# Minibinder mutations at the interface with LptC

The target is the LPS export ABC transporter periplasmic protein LptC from Chlorobiaceae.

Target sequence: MLSGCGNPVKERRSPETGFIGLDHPVQESWKVRIALTENGVRRGVIEAGHGAEYRKNKSSEHHLDQGVRVDLFDINGHTTTTISAGKAVVHDNQDIEAEGNVIITSEGSTVIKTEYVKRTAKDKMIRSERFVTITRPGETIRGEGFETDQALRRYRIFRGSGESFIKQ

Starting binder sequence: MDPDPDDDDLDLDMFIAAIIRGLKLLLKEKHPGENVTIEIHLDNGNPVIAFNSDGGYKIRRVE

The two are predicted to dock like this:
């Protein structure tokens, strides 16, 4: 009679991320690779050591782990962005979460390091509430969270350690 | 950087949609032990999805 008390309902209210405890995948595979080509030019590639589909309520989630890497390319085929993480969740609404030594490198030598990020499809913003380091040639900025556009051109760093506004 | 960089940027919504579609197909279609890459080609904005399994291609259009 107490089966409802301590059973699977705990999973619904525990985590604040998409990396909650999962029972059993509907489908799974190893060495996952998906590539997007546009007009003969490779524009994006995602790879992971393992991928799995889980049913979550009336939708599904795709979990990638054992190392996740994304490479993005411009229309000339030159790399513009790389992203690596330990694992990621891709939601059907196109939200994406990544966790575990997240490193984002953009053209222009900007490097973002944190433990977790989420891209929200509604506004296309990349955010985290975790500690972040943003490194560019000649400067390093740290904070207790950030948000940025997906082109990585505008940053808001929360509780930062002294924002640099020196133009000299 | 003289060109307009916004015109050259990949549409991430399109890429993420391709990832979701590709994952659904890959995880359902891939047999254990196969090395399969899902390739999504945009021709005139329409995706053509190919399965590259062990050096062979299968072409299947998916909307």
């Amino acid at each position: 009679m107490l089966s409802g008390c301590g059973n699977p309902v705990k999973e619904r209210r525990s985590p604040e991320t998409g990396f909650i405890g999962l029972d059993h995948p509907v489908q799974e595979s190893w060495k996952v690779r998906i590539a997007l080509t546009e007009n003969g030019v490779r524009r994006g590639v995602i790879e992971a050591g393992h991928g799995a589909e889980y049913r979550k309520n009336k939708s599904s989630e795709h979990h990638l782990d054992q190392g996740v890497r994304v490479d993005l390319f411009d229309i000339n085929g030159h790399t513009t962005t790389t992203i690596s993480a330990g694992k990621a969740v891709v939601h059907d609404n196109q939200d994406i979460e990544a966790e575990g030594n997240v490193i984002i490198t953009s053209e222009g030598s900007t490097v973002i390091k944190t433990e977790y990020v989420k891209r929200t499809a509604k506004d296309k913003m990349i955010r985290s509430e975790r500690f972040v380091t943003i490194t560019r040639p000649g400067e390093t900025i740290r904070g207790e969270g950030f948000e940025t556009d997906q082109a990585l051109r505008r940053y808001r760093i929360f509780r930062g350690s002294g924002e640099s506004f020196i133009k000299q | 950087m003289d060109p307009d960089p916004d015109d050259d940027d990949l549409d991430l919504d399109m890429f993420i949609a391709a990832i979701i579609r590709g994952l659904k197909l890959l995880l359902k279609e891939k047999h254990p032990g196969e090395n399969v890459t899902i390739e999504i080609h945009l021709d005139n904005g329409n995706p053509v999805i190919a399965f590259n399994s062990d050096g062979g291609y299968k072409i299947r259009r998916v909307e």

All structures and binding effects described here are predicted by computation, and none is measured.

## Trial 1

With L12I and F15M in the binder's helix, predicted affinity is lower than for the starting design, which remains the reference (the best design so far). Originally, L12 lies against target L72 and Q150, and F15 covers a hydrophobic patch comprising target L36, G44, V45, V70 and L72. The mutant cannot be placed reliably, so its contacts are unknown.

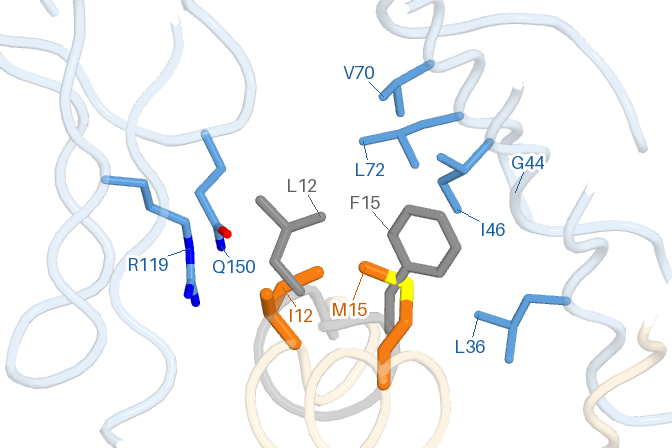
Binder mutations F15M and L12I near target L36, V70, L72 and Q150, with old side chains in gray, new ones in orange and target residues in blue. Here and below, any dashes link polar atoms that lie close in one sampled model; only those that persist from model to model count as bonds in the text.

## Trial 2

A18E and I19V together are predicted to be helpful, and the mutant becomes the reference. In the helix, A18 only grazes target I34 and L36, whereas the longer E18 rests against L36. The smaller V19 keeps target I46 and exchanges V90 for I34. A closer fit to this nonpolar surface may explain the gain, although binder L12 and F15 lose some contacts and neither mutation is isolated.

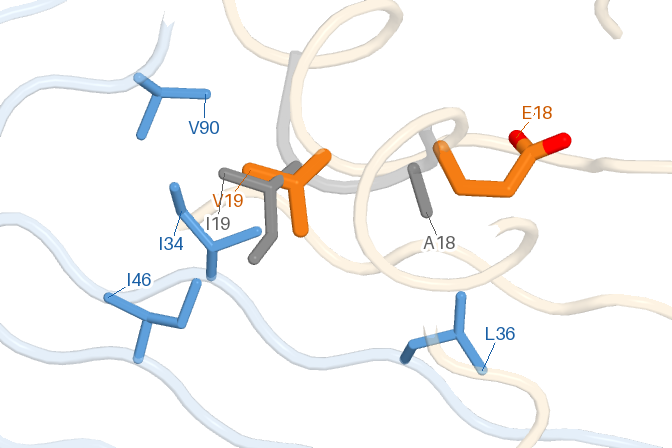
I19V and A18E beside target I34, L36, I46 and V90.

## Trial 3

The pair L26I and E34Y comes out behind in the prediction and is discarded. Helix residue L26 skims target Q27 and S29, while I26 settles against V32 and I34. In the following loop, Y34 is as marginal a neighbour of target W30 as E34 was. The contacts, which appear to increase, do not explain the loss.

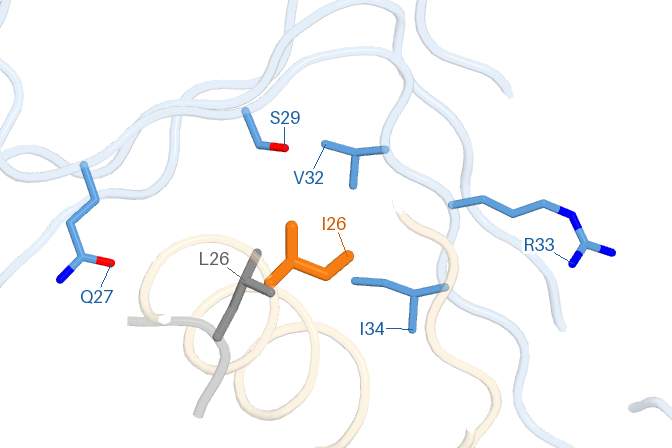
L26I with target Q27, S29, V32, R33 and I34.

## Trial 4

Predicted affinity increases with G33Q and D43H, and both enter the reference. Loop residue 33 retains its backbone hydrogen bond with target W30, and the glutamine adds hydrogen bonds to target Q27 and S29. On the binder's strand, H43 is as peripheral to target N39 as D43 was. The new polar contacts are the more visible explanation, but removing the aspartate's charge could also contribute.

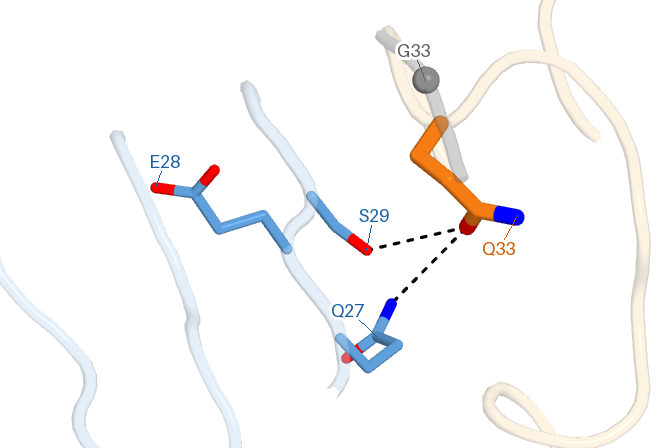
G33Q alongside target Q27, E28 and S29.

## Trial 5

N35D alone is predicted to be harmful and is not retained. N35, in the loop preceding the binder's strand, forms a backbone hydrogen bond with target W30 and leans against K31. D35 keeps only the K31 contact. Since the lost bond involves the main chain, the side chain presumably acts indirectly, perhaps through the loop's conformation or charge.

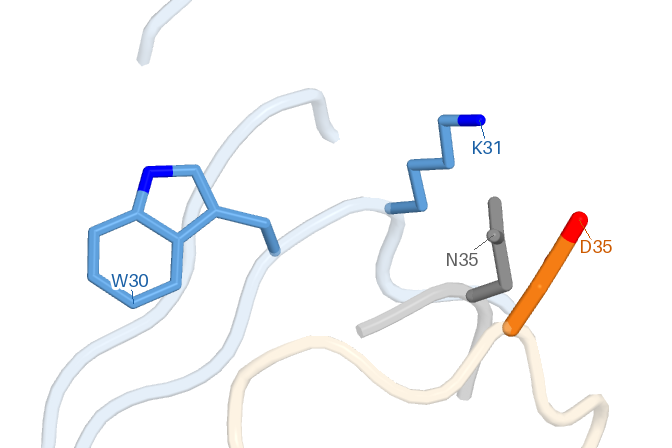
N35D next to target W30 and K31.

## Trial 6

A binder carrying I20R, T37I and L42R is much less likely to bind, by the model, so the reference stands. In the helix, R20 loses the isoleucine's contact with target Q94 and forms a salt bridge with D92, while binder K24 loses its own bridge to D92. On the strand, I37 meets target R33 as T37 did, and R42 adds a salt bridge with target E38. These exchanges do not account for so large a loss.

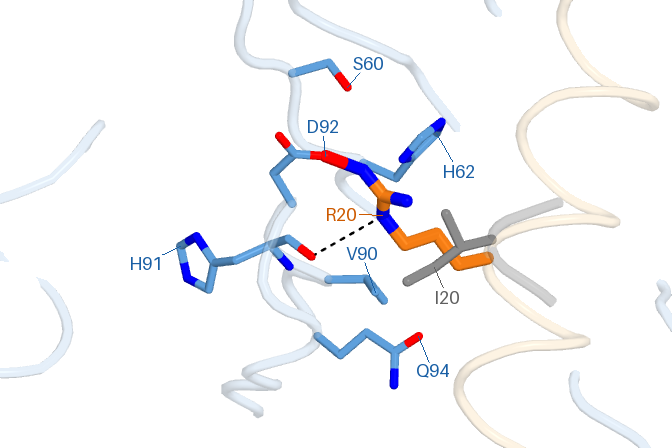
I20R near target H62, V90, D92 and Q94.

## Trial 7

G22A, E34K and L42R yield a higher predicted affinity and are carried forward. Alanine, which favors helices more than glycine does, gives position 22 a contact with target I34. K34 lies against target W30, which E34 only brushed. R42 preserves the leucine's contact with target L36 and its backbone bonds to T37 and N39, and again pairs with E38. Any of these could contribute, and L42R evidently does not always bring the loss seen in trial 6.

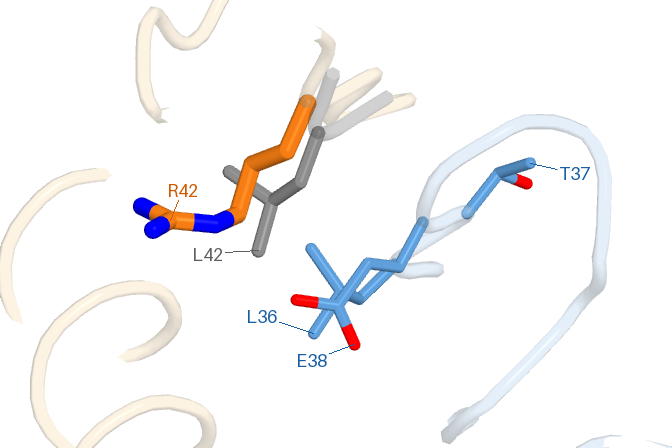
L42R with target L36, T37 and E38.

## Trial 8

Predicted affinity decreases sharply with E18F, H31W and I40W, and all are dropped. F18 gains contact with target L36, but loop residue W31 loses the histidine's hydrogen bond to the backbone of target Q27. On the strand, W40 keeps the backbone bond with target T37 and loses that with A35. The binder also shifts, suggesting that the added bulk fits poorly, perhaps around target L36, which both F18 and W40 touch.

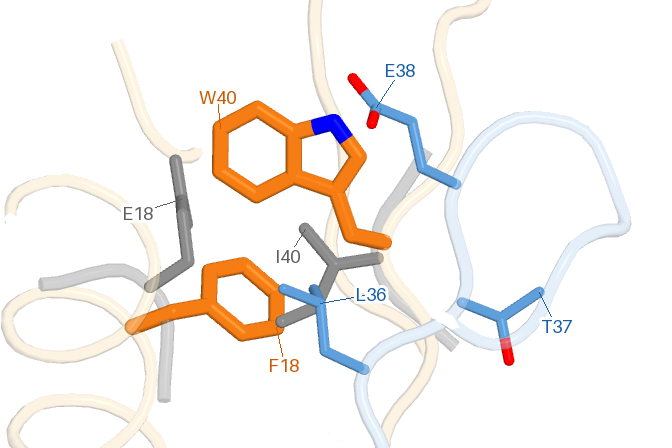
I40W and E18F near target L36, T37 and E38, with the old binder superimposed on the new pose.

## Trial 9

F15M combined with N35D comes out far behind in the prediction, leaving the reference unchanged. M15 retains the phenylalanine's contacts with target L36, G44 and L72 and adds I46. D35 keeps its backbone bond with target W30 and gains a salt bridge with K31. The contacts therefore do not explain the drop. A flexible methionine may fill the patch less well than a rigid ring, but N35D is already unfavorable alone.

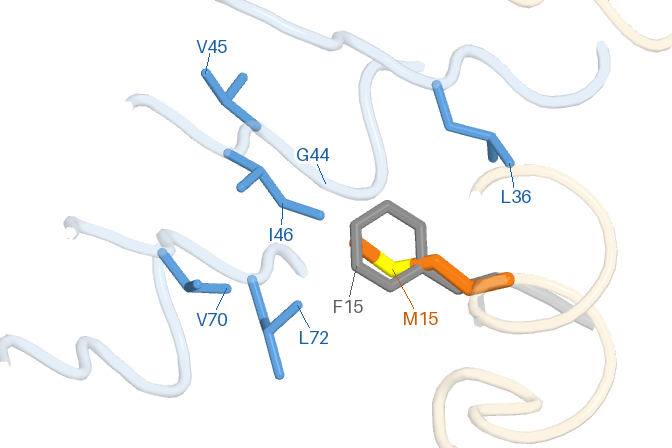
F15M among target L36, G44, I46, V70 and L72.

## Trial 10

The mutations D13Y and E29L are predicted to be harmful and are set aside. From the helix, D13 forms salt bridges with target R119 and K124, whereas the neutral Y13 hardly reaches either. In the loop, L29 loses the glutamate's hydrogen bond to the backbone of target Q27. Both mutations remove an acidic partner for the target, and either could be responsible.

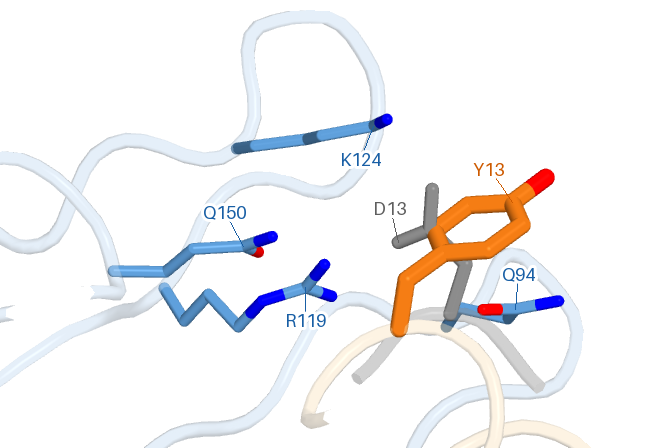
D13Y near target Q94, R119, K124 and Q150.

## Trial 11

With F15W and K24Q, predicted affinity is much lower, and neither is kept. W15 still touches target L36 but leaves G44 and L72 for T37 and E38, as though the larger ring does not fit the phenylalanine's site. Further along the helix, Q24 lacks the lysine's salt bridge with target D92 and has little contact with H62. A hydrophobic anchor and a charge pair are thus disturbed together.

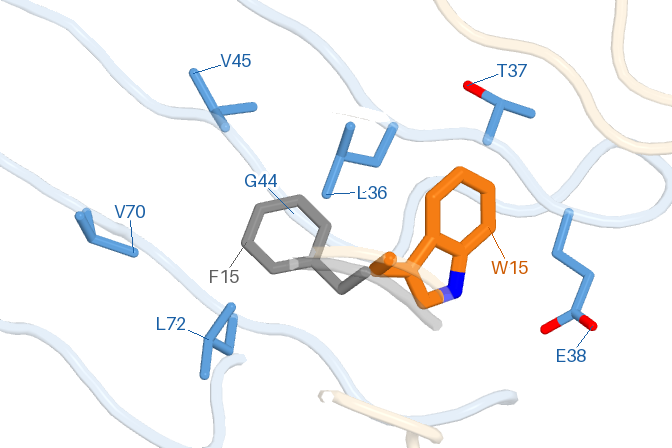
F15W with target L36, T37, E38, G44 and L72.

## Trial 12

I20R with H31G is predicted to be harmless but no improvement, so the reference stays. R20 keeps the isoleucine's contacts with target V90, D92 and Q94, adding a salt bridge with D92 and hydrogen bonds to the backbone of H91 and D92. G31 gives up the histidine's bond to target Q27. The changes may offset each other, or both may matter little.

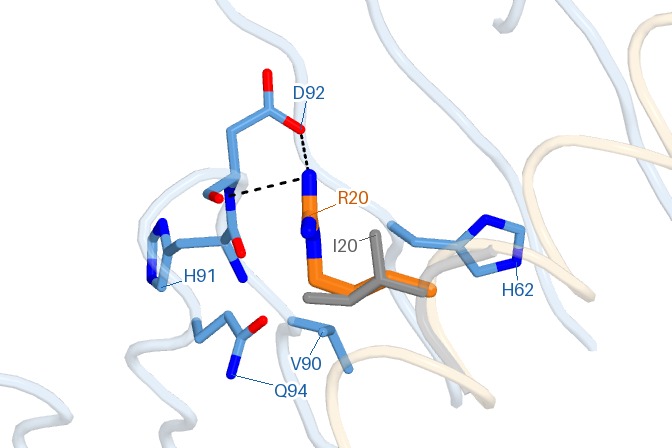
I20R beside target V90, H91, D92 and Q94.

## Trial 13

Introducing P5L, D13T and N35L makes the binder far less likely to bind, by the model, and the set is rejected. Near the N terminus, L5 gains a contact with target A151. However, the short, neutral T13 forms neither salt bridge with target R119 and K124, and L35 touches target K31 but loses the backbone bond with W30. The losses at positions 13 and 35 plausibly outweigh the added contact.

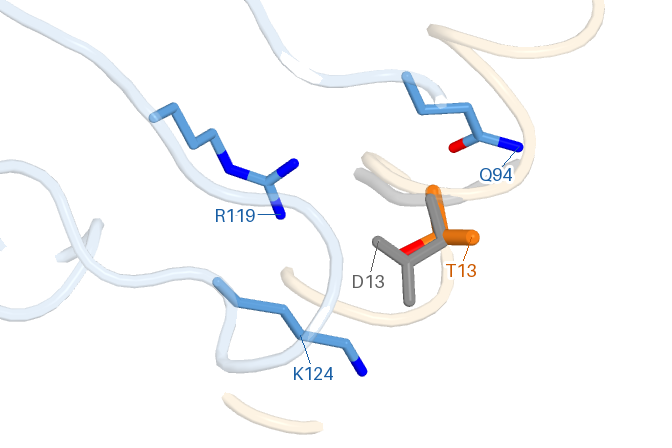
D13T near target Q94, R119 and K124.

## Trial 14

Predicted affinity decreases with D13Q, E29D and K34F, which are not adopted. Q13 hydrogen-bonds to target R119 and touches K124, but cannot replace the salt bridges. The shorter D29 loses the bond to the backbone of target Q27, while F34 rests against target W30 as K34 did. This result and the earlier ones suggest that position 13 needs its negative charge, although it is never mutated alone.

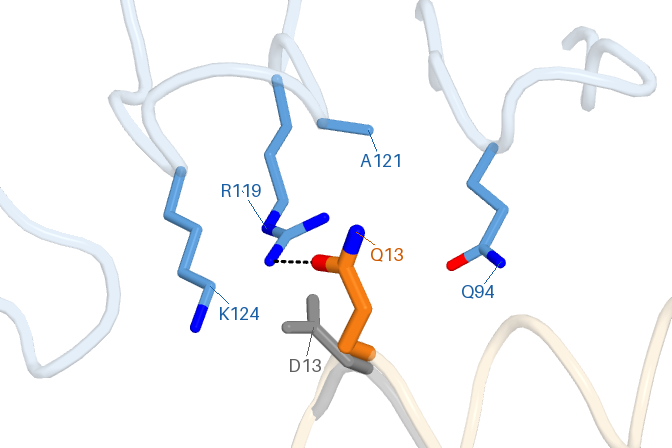
D13Q with target Q94, R119, A121 and K124.

## Trial 15

L27F comes out ahead in the prediction and joins the reference. Near the end of the helix, L27 contacts only target E53, whereas F27 spreads across Q27, E28, G51, A52, E53 and H62. Binder L26 also gains contact with target V32. The gain belongs to this single mutation, probably because a broad, flat ring covers this part of the target's sheet better than leucine.

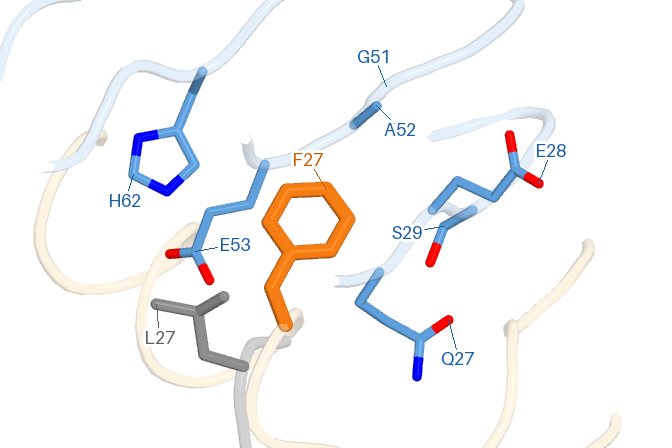
L27F against target Q27, E28, G51, A52, E53 and H62.

## Trial 16

For I20R, H31G and N35D together, predicted affinity is lower, and the reference is retained. R20 again bonds to target H91 and D92, position 31 has little contact with target Q27 before or after, and D35 keeps the backbone bond with target W30. Elsewhere, binder A22, L26 and P32 lose contacts. Because the first two mutations are neutral together in trial 12, N35D is the likeliest cause.

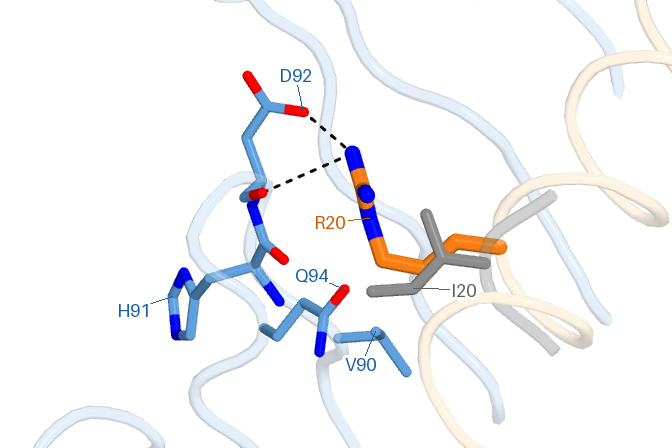
I20R with target V90, H91, D92 and Q94.

## Trial 17

K34E paired with N35D is predicted to be harmful, and both are discarded. E34 largely loses the lysine's contact with target W30, while D35 touches target K31 but lacks the backbone bond with W30. Adjacent negative charges may unsettle this loop, although N35D alone could account for the result.

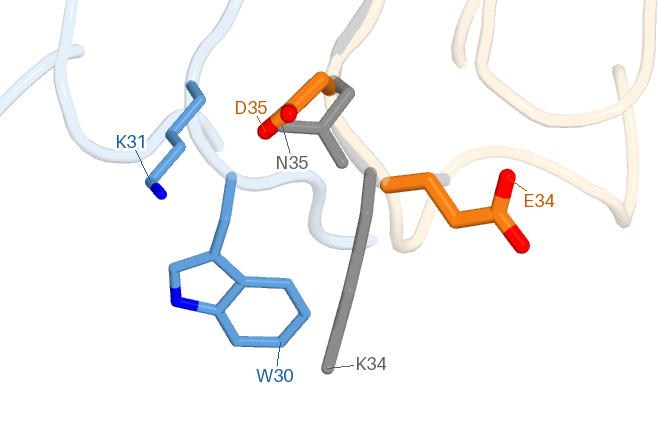
N35D and K34E beside target W30 and K31.

## Trial 18

I20R alone leaves predicted affinity essentially unchanged and is not carried forward. R20 keeps contact with target V90 and Q94, hydrogen-bonds to the backbone of H91 and D92, and forms a salt bridge with D92. Binder K24 loses its bridge to that aspartate, so here one charge pair appears to replace another. This result also argues against I20R as the sole cause of the loss in trial 6.

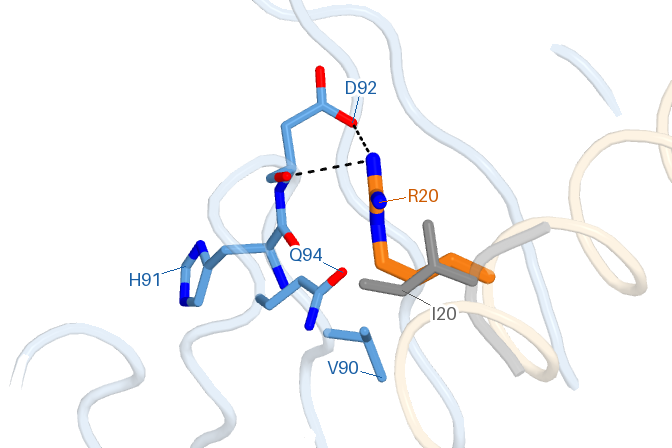
I20R next to target V90, H91, D92 and Q94.

## Trial 19

With V19W and I20Y, the binder is less likely to bind, by the model, and the reference stands. W19 retains target I46 but loses I34. Y20 keeps target V90 and Q94 and adds a hydrogen bond to D92. Binder D8, L10 and I16 also lose contacts, suggesting that the adjacent large rings disturb how the helix sits.

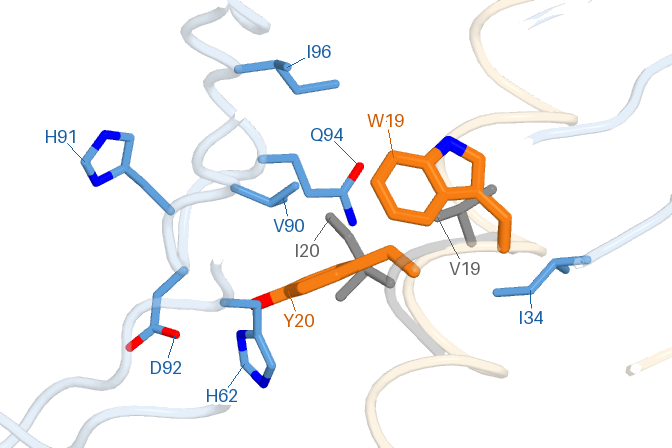
I20Y and V19W near target I34, H62, V90, D92 and Q94.

## Final design and interface preferences

The best design is the reference from trial 15, carrying A18E, I19V, G22A, L27F, G33Q, E34K, L42R and D43H. Its predicted affinity is much higher than that of the starting design, and its interface is modelled with confidence.

Final binder sequence: MDPDPDDDDLDLDMFIAEVIRALKLLFKEKHPQKNVTIEIHRHNGNPVIAFNSDGGYKIRRVE

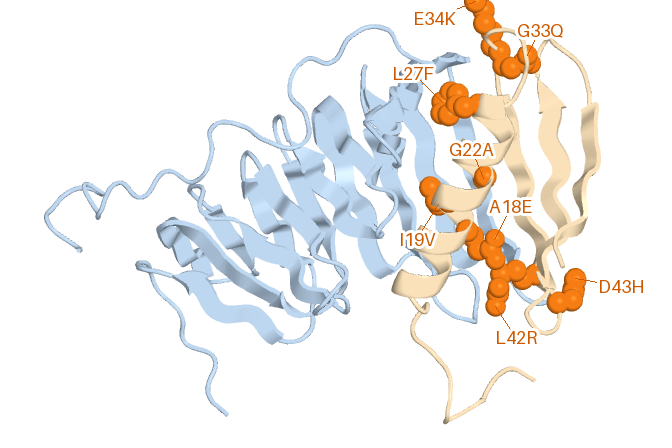
The final complex, with the target in pale blue, the binder in pale orange and side chains that differ from the start as orange spheres.

The predictions favor a helix that presents well-fitted hydrophobic side chains to the target's sheet. Binder F15 covers target L36, G44 and L72, the small V19 and A22 meet target I34, and F27 spans the surface around target G51, A52 and H62. Only at position 27 is a gain traced to a single mutation. Position 20 accepts isoleucine or arginine.

Complementary charges flank this core: binder D13 pairs with target R119 and K124, binder K24 with target D92, and binder R42 with target E38. In the loop, the predictions favor Q33, K34 and N35 near target S29 and W30. Binder V36, I38, I40 and R42 then pair through their backbone with the target strand from K31 to N39.

The clearest change to avoid is N35D. Designs that neutralize D13, replace F15 with methionine or tryptophan, or put tryptophan at position 19 or 40 also fare worse in the predictions, though always alongside other mutations. Added contacts or salt bridges do not by themselves ensure a higher predicted affinity.